The target is Enhancer of rudimentary homolog: MSHTILLVQPTKRPEGRTYADYESVNECMEGVCKMYEEHLKRMNPNSPSITYDISQLFDFVDDLADLSCLVYRADTQTYQPYNKDWIKEKIYVLLRRQAQQAGK

The starting nanobody, numbered sequentially along its chain: QVQLVESGGGSVQAGGSLRLSCAASGYTDSTYAIAWFRQAPGKGDERVAVIELEDGSTNYADSVKGRFTISQDNAKNTVYLQMNSLKPEDTALYYCASYVLVRYVLLPDNWGQGTQVTVSS

In silico complex, binder last:
Amino acid sequence: MSHTILLVQPTKRPEGRTYADYESVNECMEGVCKMYEEHLKRMNPNSPSITYDISQLFDFVDDLADLSCLVYRADTQTYQPYNKDWIKEKIYVLLRRQAQQAGK
Amino acid sequence: QVQLVESGGGSVQAGGSLRLSCAASGYTDSTYAIAWFRQAPGKGDERVAVIELEDGSTNYADSVKGRFTISQDNAKNTVYLQMNSLKPEDTALYYCASYVLVRYVLLPDNWGQGTQVTVSS
């Protein structure tokens, strides 16, 4: 379990900066997916369901002015920062793992 | 793992037809859809057709609607792309990809190597 802090800047305006914290990297990555899903629900309030291609999520992440996370490292007792590209890769890895487990 | 092997590419005159095949093996219960993509020289990838495996629902890019038909043969684990009324701008490397659905996310799972289609005027 690595305490993880997600840092979000939706637009170039720094007043919109926010954060959330999670008990693990995987929960943080699920949180990024949920952030996009809430965006889709706001844009499509009359839709009975949502599904999306992962490329749409990645485009959404790219359009954010900034997205990064801080992951606690117990061995150094410090937080390691990671950028958008790392976050996108970790989301992909998480989803692939979940897909393999569901195929059983 | 899902493995995908395309076939049926070749050269054809404008107005002609070709049928591409995507032979799939190793489907899992999580395999949700098969799509056909194409990549023309100097252009990005375009998803031209998608078929959802369970109910047979299809979707097409505007550029190919009415000319291309995606279909499946579940007994052979093969997805087809019937391409009619071909135009020189349909010239591309055509490849298929599998999708899985995780929660709400369509995730590409695997890709084929592709088959070349060349349409001459």

Every structure and outcome described here was computed rather than measured.

The first step was Tyr104Val + Val105Phe, in the binder's CDR3. Tyr104 had packed against the target's Glu37, Ile50 and Tyr52, hydrogen bonding to Tyr52 backbone to backbone, while Val105 touched Tyr52, Ile54 and Leu95. The result was a large predicted loss, with no reliable pose. Phenylalanine may have crowded a valine-sized site, but neither substitution was tested alone.

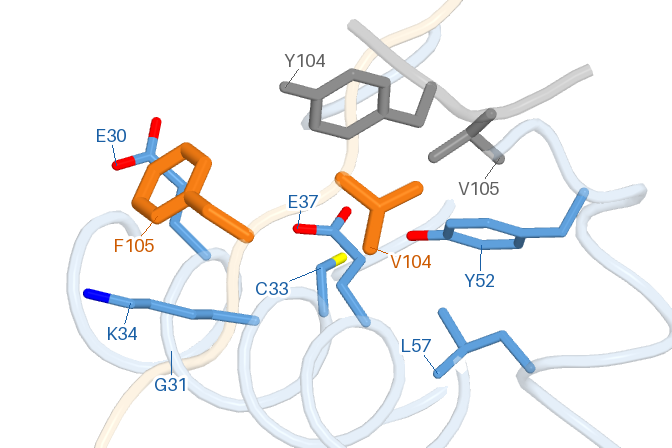
Tyr104Val + Val105Phe overlaid on the earlier pose near target Glu37 and Tyr52, with old side chains gray, new ones orange and target residues blue. Each close-up shows one of several predicted models, with close polar atoms joined by dashes; only those that persist from model to model count as bonds in the text.

Tyr99Arg replaced a CDR3 hydrogen bond partner of the target's Asp53. Predicted binding was essentially unchanged, and the starting design remained the incumbent. Arg99 formed a salt bridge to Asp53 while the binder's framework Arg47 lost its own, suggesting that one pairing merely replaced another.

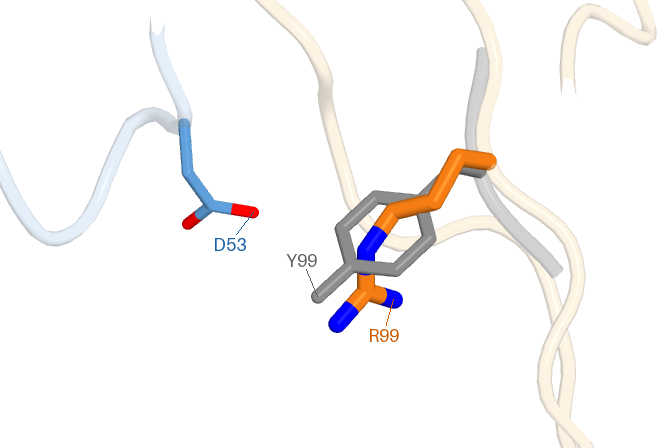
Tyr99Arg beside target Asp53.

Asp29Tyr altered a CDR1 residue that only grazed the target's Gly103. It was predicted to weaken binding greatly, and no trustworthy pose emerged. So faint an original contact did not explain the loss.

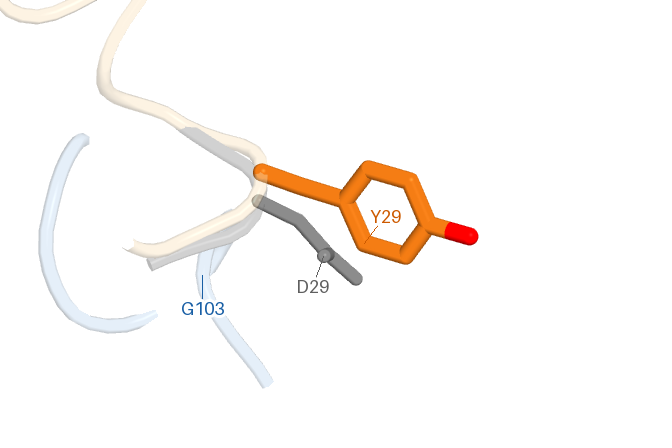
Asp29Tyr overlaid on the earlier pose near target Gly103.

Val100Tyr + Val102Ile enlarged CDR3 residues lying against a target helix, Val100 on Ala99 and Val102 on Leu95, Gln98 and Ala99. A predicted loss followed, with the binder's placement uncertain. The helix may have left little room for extra bulk at one position or both.

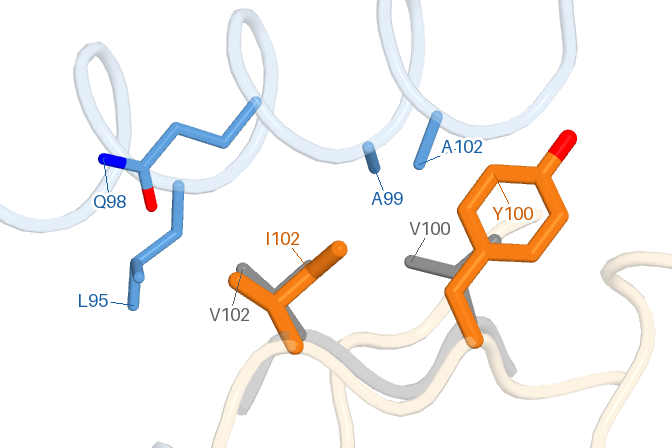
Val100Tyr + Val102Ile near target Leu95, Gln98 and Ala99.

Asp29Gln + Val105Trp revisited the light touch on the target's Gly103 and the packing against Tyr52, Ile54 and Leu95. The predicted loss was large, and the complex could not be modelled with confidence. Tryptophan may have been too big, but replacing Asp29 had already been costly on its own.

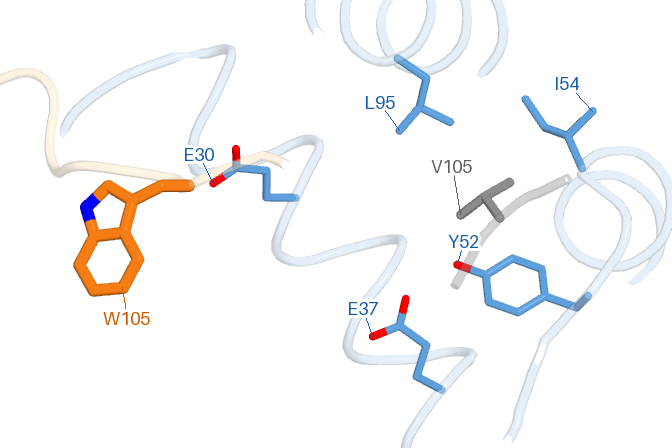
Val105Trp overlaid on the earlier pose near target Tyr52, Ile54 and Leu95.

Tyr104Gly removed the ring that lay on the target's Glu37, Ile50 and Tyr52. This was predicted to strengthen binding, and the variant became the incumbent. Gly104 kept the backbone hydrogen bond to Tyr52, although the binder lost Arg103's salt bridge to Glu37 and Leu106's packing on Tyr52. Lost contacts could not explain a gain; perhaps glycine let the loop pair with the target's backbone under less strain.

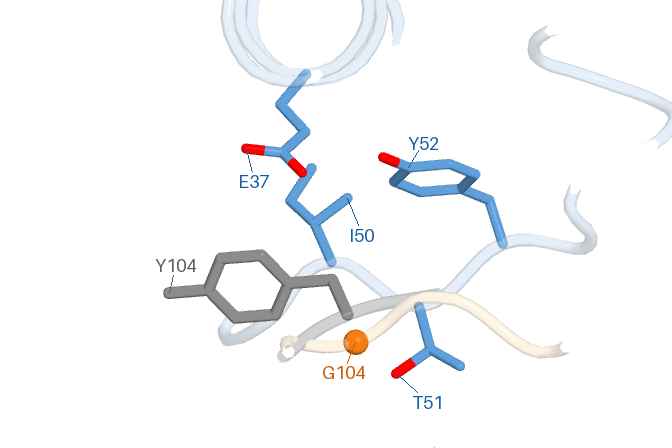
Tyr104Gly near target Glu37, Ile50 and Tyr52.

Tyr99Arg was then tried on the new incumbent, where Tyr99 scarcely reached the target's Asp53. This time it brought a large predicted loss. Arg99 again bridged to Asp53, and the binder's Pro108 traded a backbone hydrogen bond to Tyr92 for one to Arg96, while Leu107 left Tyr92. Leu107 had also done so in the neutral attempt, so the contacts did not fully explain the difference.

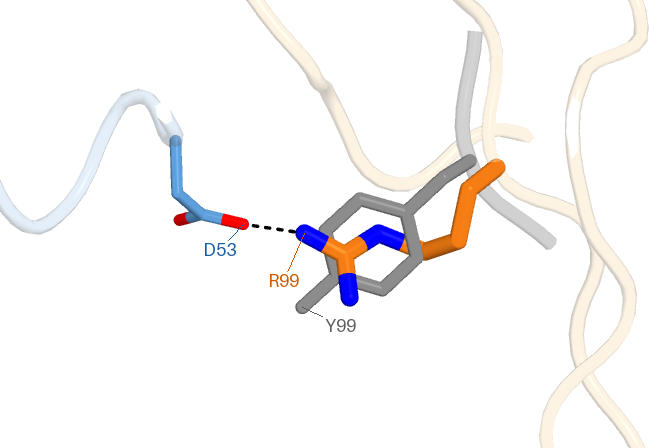
Tyr99Arg in the Gly104 design, beside target Asp53.

Leu106Trp + Leu107Ile came next in CDR3. Leu106 had bonded through its backbone to the target's Tyr52 and Ile54, and Leu107 had packed on Ile54, Tyr92, Leu95 and Arg96. The pair gave a predicted gain and was carried forward. Trp106 kept the backbone pairing, packed on Tyr52 and Asp53, and added a side-chain hydrogen bond to Tyr52's backbone, while Ile107 retained leucine's partners. The broad indole plausibly covered more of the target's loop, though its contribution was not isolated.

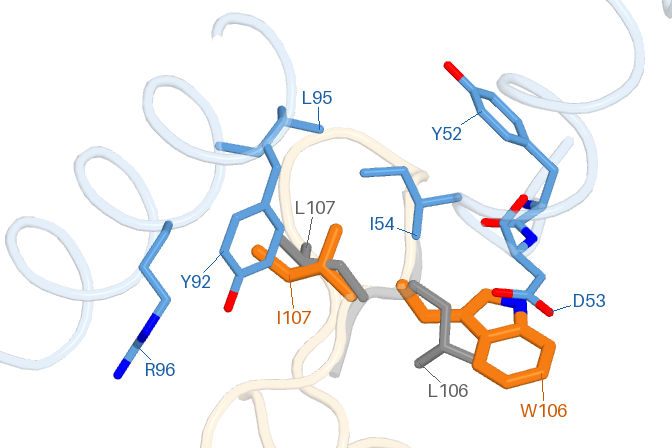
Leu106Trp + Leu107Ile against target Tyr52, Asp53, Ile54, Tyr92, Leu95 and Arg96.

In CDR1, Thr31Ile + Tyr32Asp replaced a threonine with no steady target contact and a tyrosine that brushed the target's Thr51. Binding was predicted to strengthen, making this the incumbent. Ile31 stayed out of contact, but Asp32 formed a salt bridge to the target's C-terminal Lys104. The binder's Ser30 and Val100 packed on that lysine and Leu101's backbone hydrogen bonded to it, while Trp106's side chain lost its contacts with Tyr52. Anchoring the target's tail seemed the likeliest benefit, although Ile31 could have contributed indirectly.

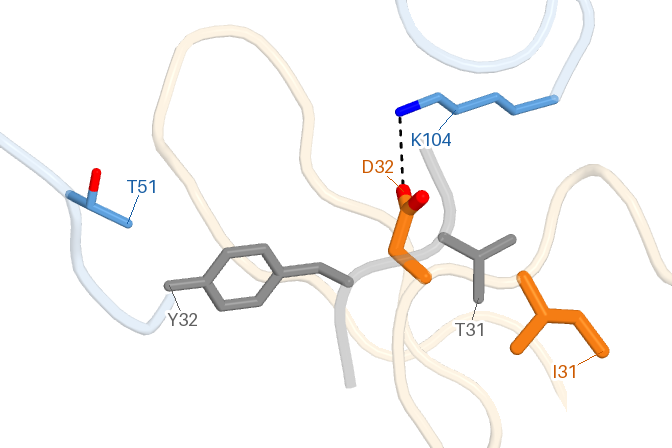
Thr31Ile + Tyr32Asp with target Thr51 and Lys104.

Tyr99Ile + Leu101Asn changed a CDR3 residue at the fringe of the target's Asp53 and another whose backbone bonded to Lys104. A large predicted loss resulted. Ile99 made no steady contact and Asn101 kept the backbone bond, but the binder's Ile107 and Pro108 stopped packing on Tyr92. The original side chains may have supported the loop's shape.

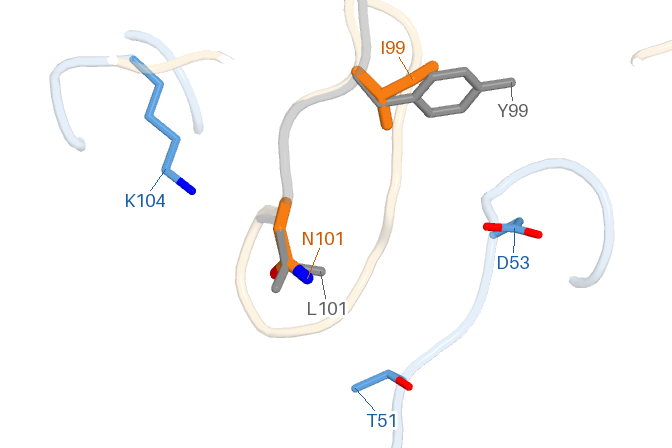
Tyr99Ile + Leu101Asn near target Thr51, Asp53 and Lys104.

Val100Asp put a charge where the binder packed on the target's Lys104. It was predicted to weaken binding. Asp100 still touched Lys104 and gained a salt bridge to Arg96, but the binder's Ile107 left Tyr92. The new pairing may not have repaid the cost of stripping water from a carboxylate.

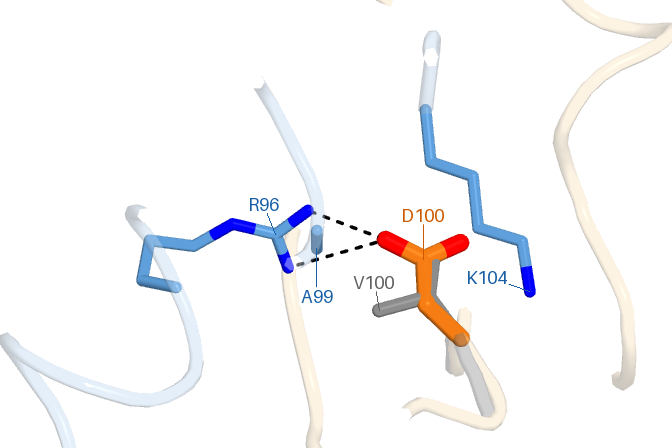
Val100Asp near target Arg96, Ala99 and Lys104.

Leu101Asp changed only the residue whose backbone held the target's Lys104. The predicted loss was large. That bond survived and the binder's Tyr99 gained one to Asp53, but packing disappeared between Trp106 and Asp53, Ile107 and Tyr92, and Asp109 and Arg96. Together with the asparagine variant, this suggested that leucine's hydrophobic side chain helped organize CDR3.

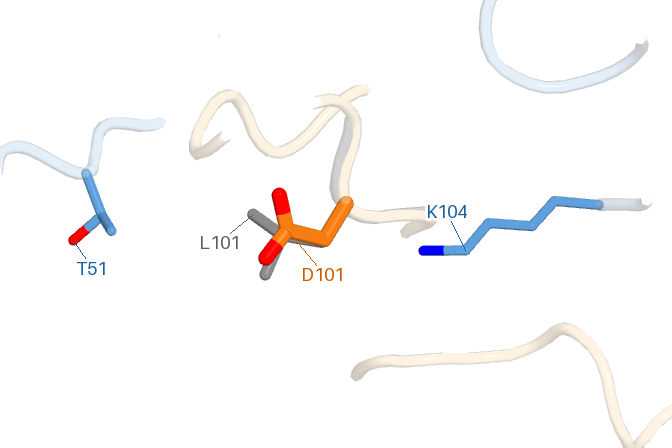
Leu101Asp near target Thr51 and Lys104.

Trp106Leu + Pro108Gly altered two more CDR3 residues. Trp106 had paired with the backbone of the target's Tyr52 and Ile54 and covered Asp53, while Pro108 packed on and hydrogen bonded to Tyr92. Binding was predicted to weaken sharply, with no dependable pose. Leucine had been tolerated at 106 earlier, so the loss of proline's rigidity was a plausible, unproven cause.

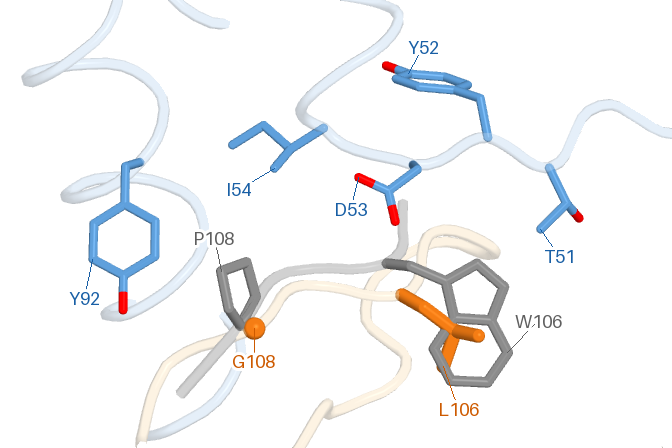
Trp106Leu + Pro108Gly overlaid on the earlier pose near target Tyr52, Asp53, Ile54 and Tyr92.

Asp32Pro + Ile107Val replaced the binder's salt bridge partner for Lys104 and shortened the side chain lying on the target's Ile54, Tyr92, Leu95 and Arg96. The outcome was a predicted loss. Pro32 made no steady contact, the binder's Ser30, Val100 and Leu101 all released Lys104, and Val107 no longer reached Arg96. Freeing the tail or thinning the packing could each have been responsible.

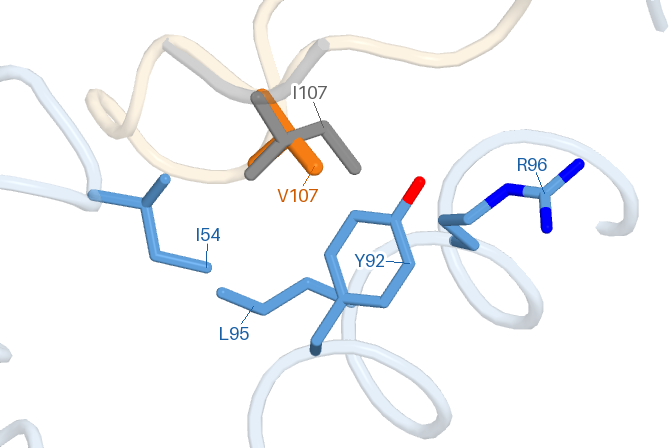
Ile107Val against target Ile54, Tyr92, Leu95 and Arg96.

Gly104Asp + Val105Phe enlarged the glycine paired with the target's Tyr52 and the valine resting on Tyr52, Ile54 and Leu95. It produced a large predicted loss. Asp104 kept the backbone bond but sat near the like-charged target Glu37. Phe105 reached Cys33, Tyr36 and Leu57 while leaving Ile54, and the binder's Trp106 shifted from Asp53 to Thr51. Charge repulsion and a loop displaced by the ring were both plausible causes.

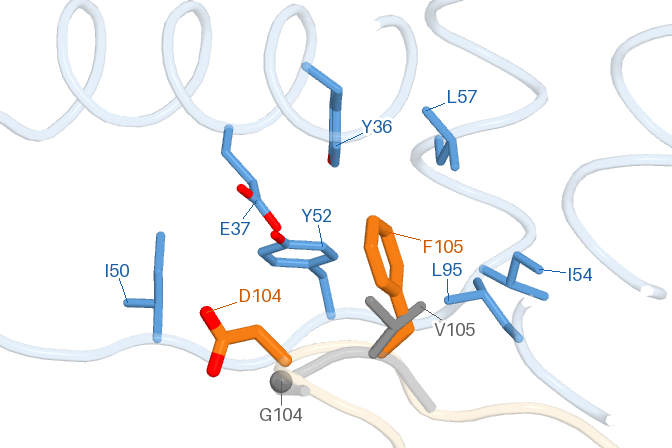
Gly104Asp + Val105Phe near target Tyr36, Glu37, Tyr52, Leu57 and Leu95.

Asp32Pro + Val105Pro removed the binder's salt bridge to Lys104 and changed the valine packed on the target's Tyr52, Ile54 and Leu95. Binding was predicted to weaken greatly, and no credible pose was found. Beyond the missing charge, proline at 105 may have distorted the stretch that paired with the target's backbone.

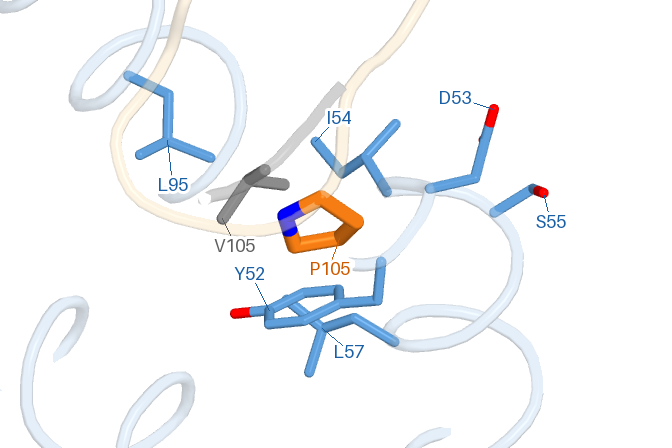
Val105Pro overlaid on the earlier pose near target Tyr52, Ile54 and Leu95.

The best design carried Thr31Ile + Tyr32Asp + Tyr104Gly + Leu106Trp + Leu107Ile, with a confidently modelled interface and a large predicted gain over the start: QVQLVESGGGSVQAGGSLRLSCAASGYTDSIDAIAWFRQAPGKGDERVAVIELEDGSTNYADSVKGRFTISQDNAKNTVYLQMNSLKPEDTALYYCASYVLVRGVWIPDNWGQGTQVTVSS

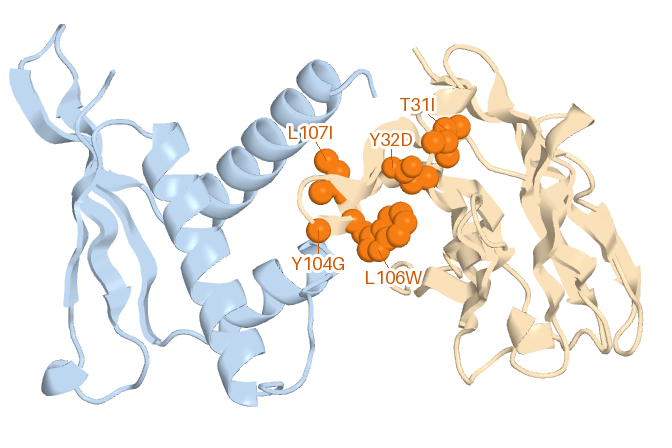
The final complex, with the target pale blue, the binder pale orange and the changed side chains as orange spheres.

Overall, the predictions favored a CDR3 that paired with the backbone of the target's Tyr52 and Ile54, using glycine at binder position 104 and tryptophan at 106. Beside it, the binder's Val102, Val105 and Ile107 supplied modest aliphatic side chains to the surface around the target's Leu95, and Pro108 rested on Tyr92. Complementary charges surrounded this core in the final model: binder Asp32 with target Lys104, Arg47 with Asp53, Arg103 with Glu37, and Asp109 with Arg96.

The predictions also favored keeping the binder's Asp29, Tyr99, Val100 and Leu101. They disfavored acids at 100 and 101 and, though only in combined substitutions, aromatics or proline at 105, an acid at 104 facing the target's Glu37, and proline at 32. A new salt bridge was not enough for a predicted gain, and every variant that lost packing on the target's Tyr92 failed to displace the incumbent.